Antibody Fv variants against a MazF family protein

The target is the transcriptional modulator of MazE/toxin, MazF, from the Patescibacteria group, possibly a single domain of it: MFYKIILIDFAFAESNNSKLRPALTLTKPSKQFGDLIVAAITSNILRKPQPGDVRIEKDDQDFVKTGLKTSSIIRLNKLVTIHVSRVKNELGVLPQKYHMNIHKGIKAVLSLS

The starting antibody Fv is: VH: EVQLEQSGAELMKPGASVKISCKATGYSITSGRIEWIKQRPGHSLEWIGEILPLLGRTYYNEKVKGKVTFTADASSNTAYMQLSSLTSEDSAVYYCARRLLGMSYWGQGTTLTVSS VL: DIELTQSPATLSVTPGDSVSLSCRASQSVYEELHWYQQKSHESPRLLIKYADELESGIPSRFSGSGSGTDFTLSINSVETEDFGVYFCQQSSSYPLTFGGGTKLDIK

Co-folded model of the target and the binder:
């Protein structure tokens, strides 16, 4: 599993077009084309819960490893394929305690057993 | 072309401090991390820590807590490592390396010799 | 801290031989295992990232495999410029750690 928290040059619909956005990597860049799949991350923790939301808490002991400023939600129903050239920085990593939640959330969103 | 150029060799006395520079060319130092690595003669590579210049965030190996300080200056595109209270155990080659999904670019190394 | 154990410590071969170098992690590092070559008086050079991704500019005779705790660097038909020391390094958990190295010597 390849779970990095990155800044990308990509607009997830309704986002501002002049700012870098945080995302979670779900794959390595492909060797042939340099594409990777990422999930959007939002700091809007008051949004209505959606299937595949994984919440990251600021008060978690390992939160500093993420490079995020505040509690955030990984949106596993908001996936996009980007070229690796869109990765403008690497903020941190997803703490291992959340890895199973990601796995389960991907299964639920994609209707896998 | 991405390059990291480190400052030259240093001969220092115990108790002194030294500041090693790592100047980036070919990219903005605010893109990715700068990792700092120590290699003593006859020893393997030892990770000292890193700085994420975009956020000014540092992470230090516990083994060097209080010994080392990282800084970065975006206007000069240069990262710095300061070592304080030098001892003979600090004699080593020090590398900086850029990490963005991989440590693809390394400086040439800076040799530090601490002797009385 | 995640300990990386490399074996063998030294490997003596003749150019043209194929070799495999081992790196074992004390706990799972998933695919976050990277390989470097260091020649005498030079800085390390990234060969393989994320277990099996060949770095741009590295000859195709180098390859990596493994996941979790057991990783292998393979060199198919060793050339004279391949002699030096090879290190593995993990980025799964802080602190980042390196293996002790494997020295590849000419026989």
């Amino acid at each position: 599993m390849f779970y990095k928290i990155i800044l990308i040059d990509f607009a997830f619909a309704e986002s501002n077009n002049s700012k870098l956005r945080p995302a979670l990597t779900l794959t390595k860049p492909s060797k042939q084309f340099g594409d990777l799949i990422v999930a959007a991350i939002t700091s809007n923790i008051l949004r209505k819960p959606q299937p595949g939301d994984v919440r990251i808490e600021k008060d978690d002991q390992d939160f500093v490893k993420t490079g995020l400023k505040t509690s955030s939600i990984i949106r596993l129903n908001k996936l996009v394929t980007i070229h690796v050239s869109r990765v403008k920085n690497e903020l941190g990593v997803l703490p291992q305690k959340y890895h199973m939640n990601i796995h389960k959330g991907i299964k639920a969103v994609l209707s896998l057993s | 072309e991405v390059q990291l150029e480190q400052s030259g060799a240093e001969l220092m006395k115990p108790g002194a401090s030294v500041k090693i520079s790592c100047k980036a060319t070919g990219y903005s130092i605010t893109s990715g991390r700068i990792e700092w690595i120590k290699q003593r003669p006859g020893h393997s590579l030892e990770w000292i820590g890193e700085i994420l210049p975009l956020l000014g965030r540092t992470y230090y190996n516990e083994k060097v807590k209080g010994k080392v300080t990282f800084t970065a200056d975006a206007s000069s595109n240069t990262a710095y490592m300061q070592l304080s209270s030098l001892t003979s155990e600090d004699s080593a080659v020090y590398y900086c390396a850029r990490r963005l999904l991989g440590m693809s670019y390394w400086g040439q190394g800076t040799t530090l010799t601490v002797s009385s | 801290d995640i300990e990386l154990t490399q074996s063998p410590a030294t490997l003596s071969v003749t150019p043209g031989d194929s070799v495999s170098l081992s790196c074992r992690a004390s706990q799972s590092v998933y695919e976050e295992l990277h390989w470097y070559q260091q020649k005498s008086h030079e800085s390390p050079r990234l060969l393989i990232k994320y277990a099996d991704e060949l770095e741009s500019g590295i000859p195709s005779r180098f390859s990596g495999s493994g996941s979790g705790t057991d990783f292998t660097l393979s060199i198919n038909s060793v050339e004279t410029e391949d002699f030096g020391v090879y290190f593995c390094q993990q980025s799964s958990s802080y602190p980042l750690t390196f293996g002790g190295g494997t020295k590849l010597d000419i026989k």

The site centers on target residues Val87 to Gly92, mostly a strand, and extends across Phe2 and Lys4 to the loop bearing Lys28 and Pro29. Numbering is sequential along each chain, and antibody residues are marked heavy or light. All structures and effects on binding come from computing and scoring models of the interface, and none has been measured.

In the starting model, all three heavy CDRs gather on the strand. Heavy Thr30, Ser31, Gly32 and Arg33 hydrogen-bond along target Lys88 to Leu91, heavy Leu52 rests against target Asn89 and Leu91, and heavy Leu100 and Leu101 cover target Val87. The light chain takes the neighboring patch, where light Tyr50 lies against target Phe2 and Lys28, and light Glu32 and Asp52 form salt bridges with target Lys4 and Lys28, respectively. This design is the current lead until a mutant outranks it.

The first mutant, heavy S31F in CDR-H1, is disfavored by the calculation. The serine hydrogen-bonds to the backbone of target Lys88, whereas phenylalanine has no hydroxyl and needs far more room. The mutant cannot be placed reliably on the target, so a lost bond and crowding are only plausible explanations. The serine stays.

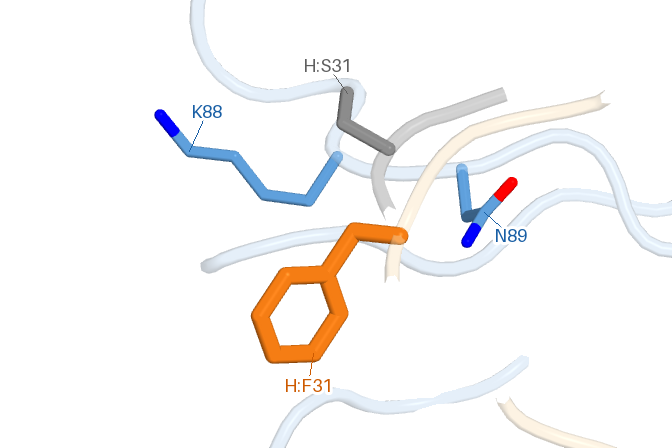
Heavy S31F is laid onto the earlier design's pose near target Lys88 and Asn89, with the old side chain gray, the new one orange and target residues blue. The close-ups each come from a single predicted structure, whose polar contacts are dashed; the text goes by what most predictions agree on, which may be fewer bonds.

Light E31Y, in CDR-L1, is predicted to be deleterious. The glutamate hydrogen-bonds to the backbone of target Met1, at the very start of the chain. Tyrosine replaces a flexible acid with a bulky neutral ring near a lysine-bearing patch, which may suit it less well, but the model gives no dependable pose in which to check this. The starting design remains the current lead.

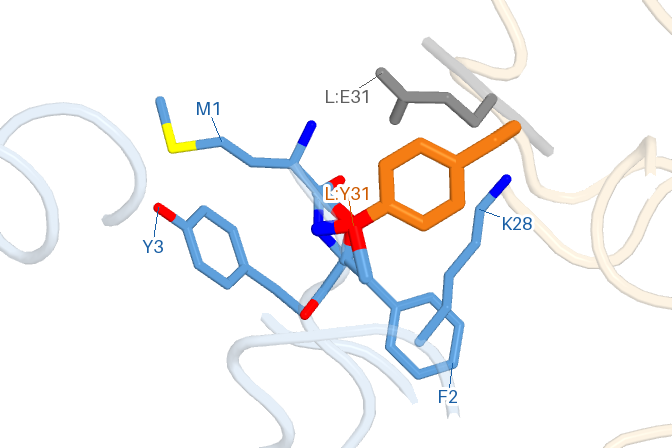
Light E31Y is shown with target Met1, Phe2, Tyr3 and Lys28.

For heavy L101N, in CDR-H3, the predicted effect is negative. Leucine lies against target Val87 and makes a backbone hydrogen bond to Glu90, while asparagine only grazes target Lys4. The antibody also shifts: heavy Arg33 and Leu52 find new partners around target Val64 to Gly67, but heavy Ser31, Gly32 and Arg33 lose hydrogen bonds to the strand. This suggests that the nonpolar leucine helps hold the heavy chain in register, and it is retained.

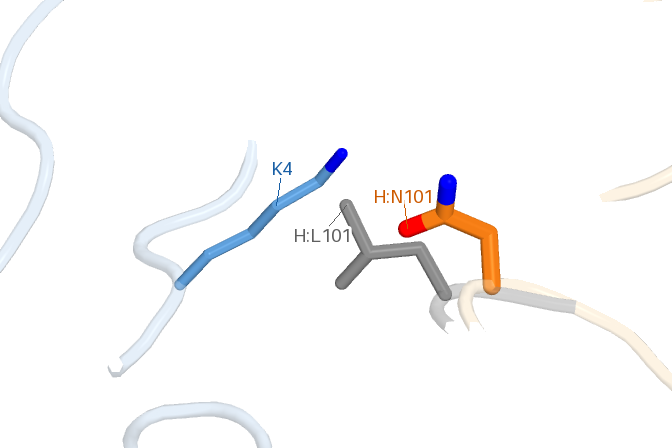
Heavy L101N is shown beside target Lys4, with the old binder laid onto the new pose.

The double change light Y50D and E53W, both in CDR-L2, is favored by the calculation. Light Asp50 keeps the backbone hydrogen bond and packing with target Lys28 but gives up the tyrosine's contact with target Phe2. Light position 53 moves from target Lys28 to Pro29, whose ring is a natural partner for a flat indole. Elsewhere, heavy Arg33 leaves target Leu91, and heavy Arg99 no longer sits close to the like charge of target Lys4. This comparison cannot apportion the credit, and both changes enter the current lead.

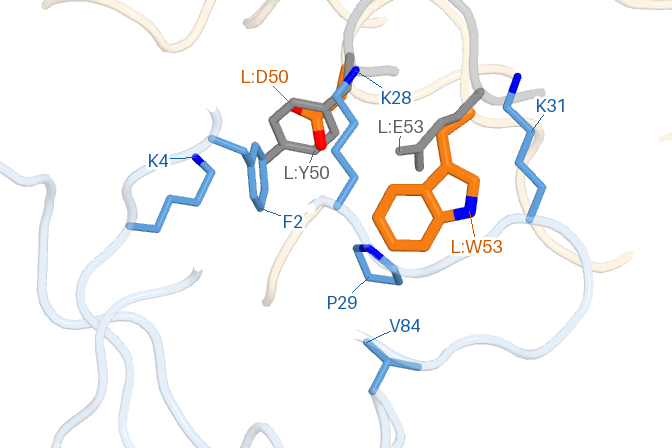
Light Y50D and E53W appear among target Phe2, Lys4, Lys28, Pro29, Lys31 and Val84.

Heavy L52H, in CDR-H2, is expected to enhance affinity. In the current lead the leucine only brushes target Asn89, Glu90 and Leu91. Histidine hydrogen-bonds to target Asn89 and the backbone of Glu90, so it probably makes better use of the strand's exposed polar groups. Heavy Leu55 also settles against target Leu91, although heavy Arg99 loses its salt bridge to target Glu90. The histidine is carried forward.

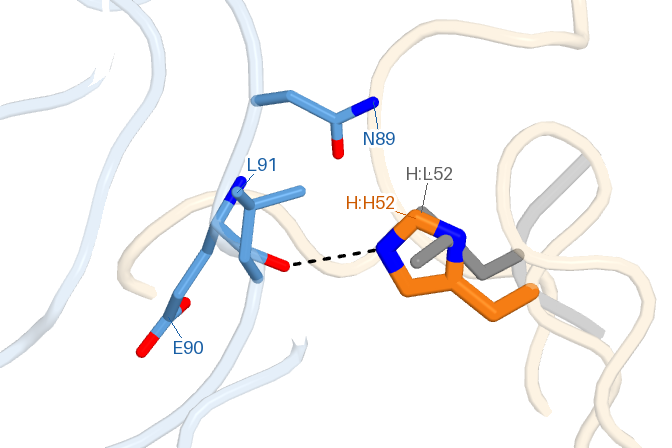
Heavy L52H is shown against target Asn89, Glu90 and Leu91.

Heavy L100Q, in CDR-H3, is strongly disfavored by the calculation. The leucine now rests on target Lys88 and Asn89, polar residues that still offer carbon atoms for packing. Glutamine is similar in size, but its amide is costly to bury without hydrogen-bond partners. That reading is an inference, since no trustworthy pose emerges, and the change is dropped.

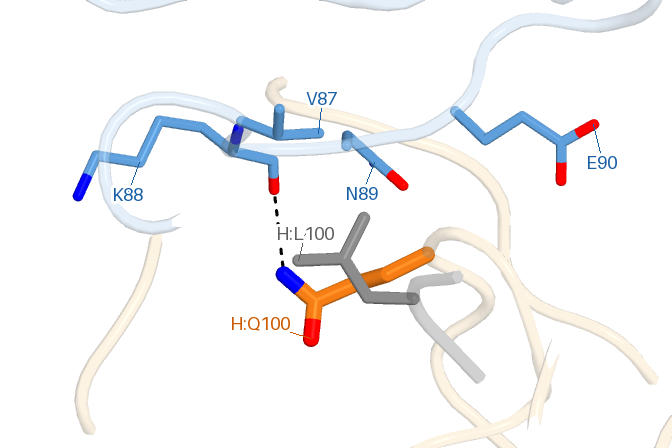
Heavy L100Q is shown alongside target Val87 to Glu90.

Combining heavy S31E with heavy L100F is predicted to be deleterious. The glutamate loses the serine's bond to the target Lys88 backbone and makes only glancing contact, and heavy His52 loses its bond to target Asn89. The phenylalanine keeps the leucine's partners and adds target Val87. The contacts cast more suspicion on the glutamate, but the two effects are not separated, and neither change is kept.

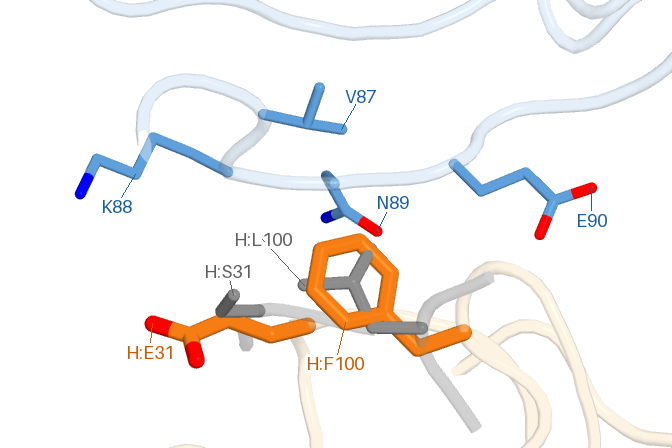
Heavy S31E and L100F are drawn with target Val87, Lys88, Asn89 and Glu90.

Light D50Y, a return to the starting residue, is predicted to be beneficial. Both residues make the backbone hydrogen bond to target Lys28, but tyrosine also lays its ring against target Phe2, Lys4 and Lys28. This packing apparently outweighs the loss of the bond between heavy His52 and target Asn89. The result hints that light E53W drove the earlier paired gain, although the background now differs. The current lead takes back light Tyr50 and keeps light Trp53 and heavy His52.

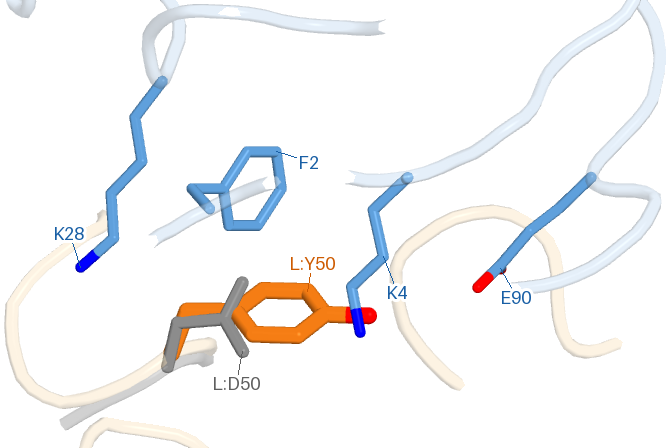
Light D50Y is shown with target Phe2, Lys4, Lys28 and Glu90.

With heavy L101S, the predicted effect is strongly negative. In the current lead this leucine touches target Lys4, Val87 and Glu90, linking the N-terminal patch to the main strand. Serine could in principle keep the backbone bond to target Glu90, but it is probably too small and polar to replace the packing. The mutant's placement is uncertain, and leucine stays.

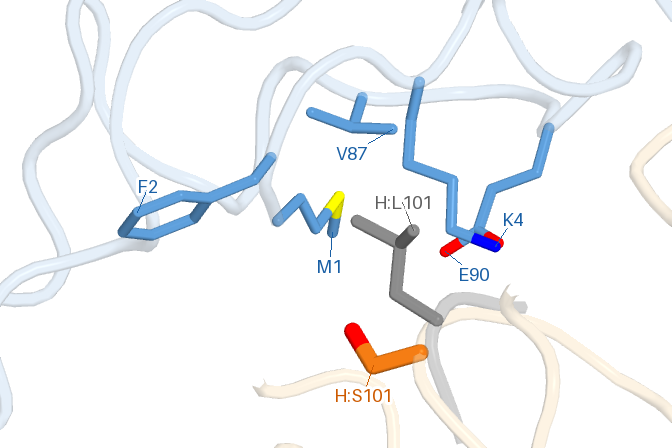
Heavy L101S appears with target Met1, Phe2, Lys4, Val87 and Glu90.

Heavy H52E is expected to reduce affinity sharply. The histidine's hydrogen bond to the target Glu90 backbone disappears, and glutamate scarcely reaches the strand. A carboxylate cannot donate a hydrogen bond, and it may also be repelled by target Glu90. Heavy Gly32 and Arg33 gain bonds to the target backbone, while heavy Thr30 loses its bond to target Asn89 and heavy Leu100 loses contact with target Glu90. The current lead is unchanged.

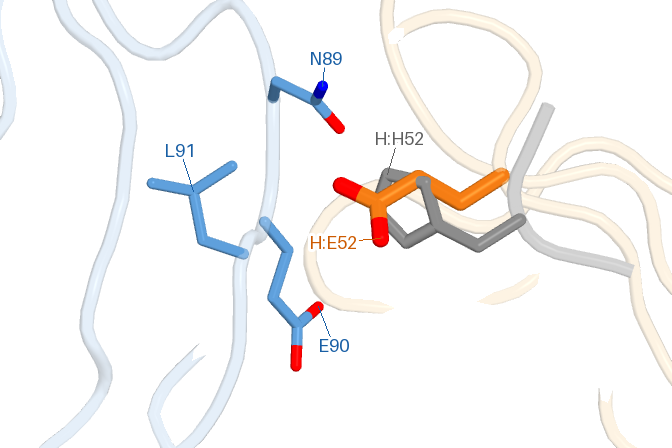
Heavy H52E is drawn next to target Asn89, Glu90 and Leu91.

Heavy S31Y is predicted to be strongly deleterious. The ring finds new packing on target Leu20, but the hydrogen bond to the target Lys88 backbone is gone, as is the contact between heavy Leu100 and target Glu90. Tyrosine's hydroxyl presumably lies too far from the main chain to stand in for that of serine. The change is set aside.

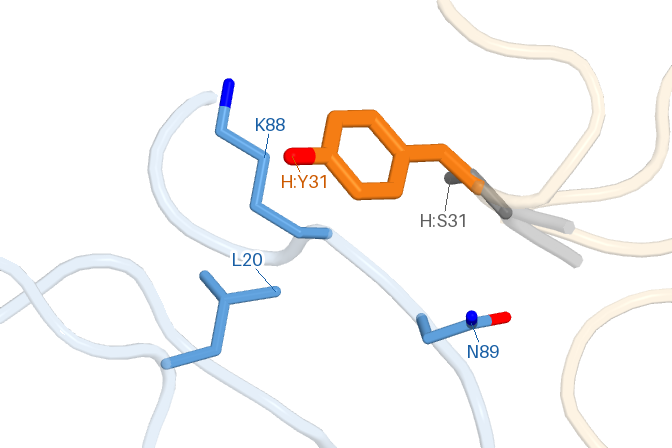
Heavy S31Y is shown with target Leu20, Lys88 and Asn89.

Light W53V is predicted to be neutral. Tryptophan spans target Phe2, Pro29 and Val84, whereas valine sits against target Lys28 and Pro29, and light Asp52 picks up a contact with target Lys31. Both side chains present a nonpolar surface to the proline, which may be all this position needs. With no clear gain, the current lead keeps tryptophan.

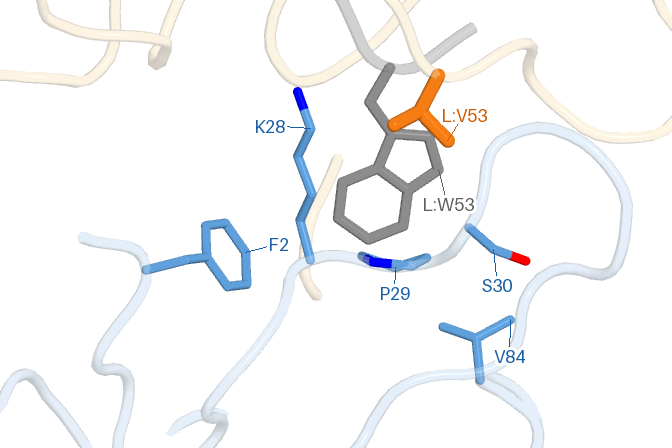
Light W53V appears among target Phe2, Lys28, Pro29, Ser30 and Val84.

The calculation strongly disfavors heavy S31D. Aspartate is fairly short and polar, yet it only skims target Lys88 and Asn89 and loses the serine's bond to the backbone. If that bond needs a donor, aspartate cannot supply one. New bonds from heavy Arg33 to the backbone of target Glu90 and Leu91 evidently do not compensate, and serine is kept.

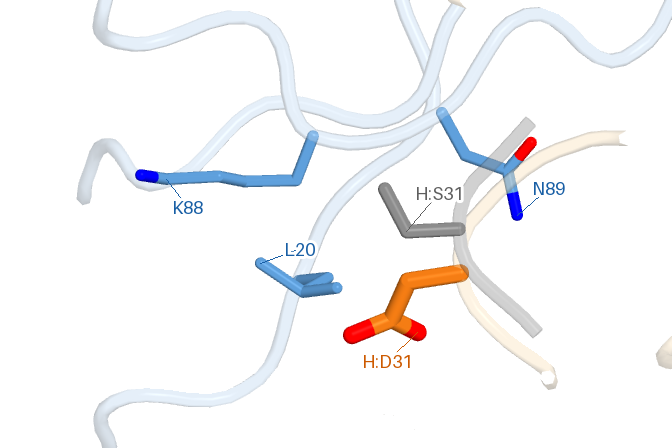
Heavy S31D is drawn beside target Leu20, Lys88 and Asn89.

Heavy S31K is expected to reduce affinity greatly. Lysine also loses the bond to the backbone and hardly engages target Lys88 or Asn89, although heavy Leu55 and Arg57 gain contacts with target Gly67 and Val64, respectively. Since acidic, basic and aromatic replacements all fare worse, the likely requirement is serine's small size and well-placed hydroxyl. The current lead stands.

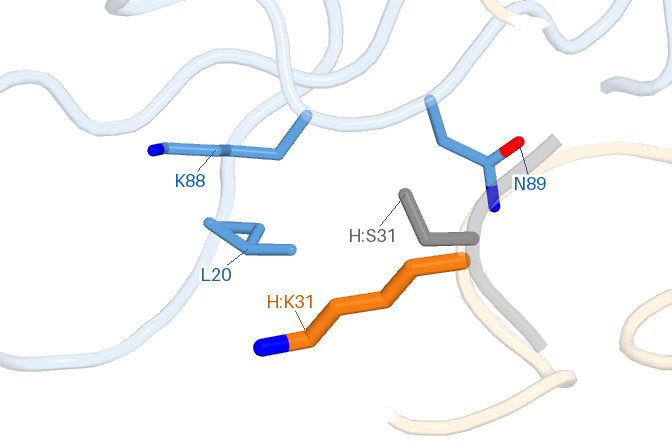
Heavy S31K is shown near target Leu20, Lys88 and Asn89.

For heavy L101H together with light Y50M, the predicted effect is strongly negative. Both original residues touch target Lys4, with the leucine also covering target Val87 and Glu90 and the tyrosine covering target Phe2 and Lys28. Histidine adds polarity to that junction and methionine removes an aromatic face. Without a reliable pose or separate mutants, the loss cannot be assigned to either, and neither is adopted.

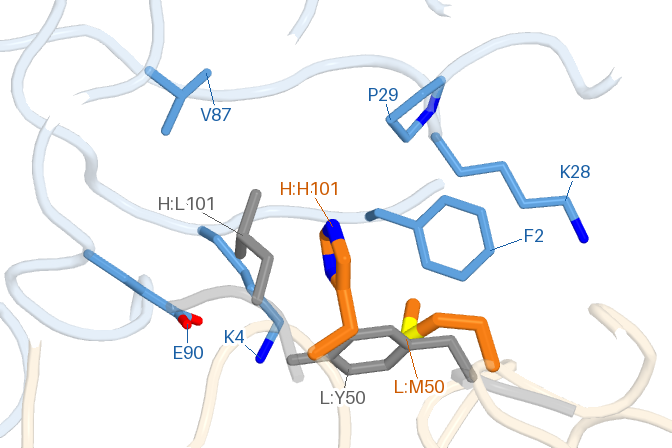
Heavy L101H and light Y50M appear with target Phe2, Lys4, Lys28, Pro29, Val87 and Glu90.

The best design overall differs from the start by heavy L52H and light E53W. The calculation favors it by a wide margin over the starting Fv and models its interface with confidence. Its sequence is: VH: EVQLEQSGAELMKPGASVKISCKATGYSITSGRIEWIKQRPGHSLEWIGEIHPLLGRTYYNEKVKGKVTFTADASSNTAYMQLSSLTSEDSAVYYCARRLLGMSYWGQGTTLTVSS VL: DIELTQSPATLSVTPGDSVSLSCRASQSVYEELHWYQQKSHESPRLLIKYADWLESGIPSRFSGSGSGTDFTLSINSVETEDFGVYFCQQSSSYPLTFGGGTKLDIK

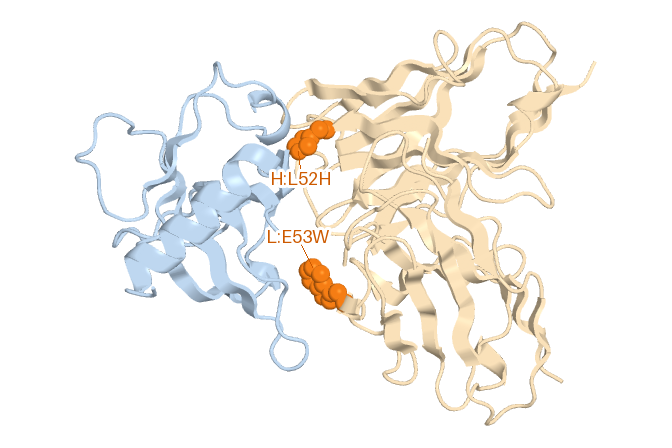
The whole final complex is shown with the target pale blue, the binder pale orange and the side chains that differ from the start as orange spheres.

Along target Lys88 to Glu90, the predictions favor precisely placed hydrogen bonds. Heavy position 31 is best as a small serine that reaches the target backbone, flanked by main-chain bonds from heavy Thr30 and Gly32 to target Asn89. At heavy 52, a histidine bonded to the target Glu90 backbone is preferred to leucine or glutamate. Next to this polar seam, the predictions favor nonpolar packing from heavy Leu100 and Leu101 over target Val87 to Glu90 and Lys4.

On the light side, they favor an aromatic ring at position 50 against target Phe2, Lys4 and Lys28, and probably a nonpolar residue at light 53 against target Pro29, where tryptophan and valine do about equally well. Light Glu31, Glu32 and Asp52 form salt bridges with the two target lysines in the final model, although only the first of these acids was varied. The changes to avoid are larger or charged residues at heavy 31, an acid at heavy 52, polar replacements for the CDR-H3 leucines, and tyrosine in place of light Glu31.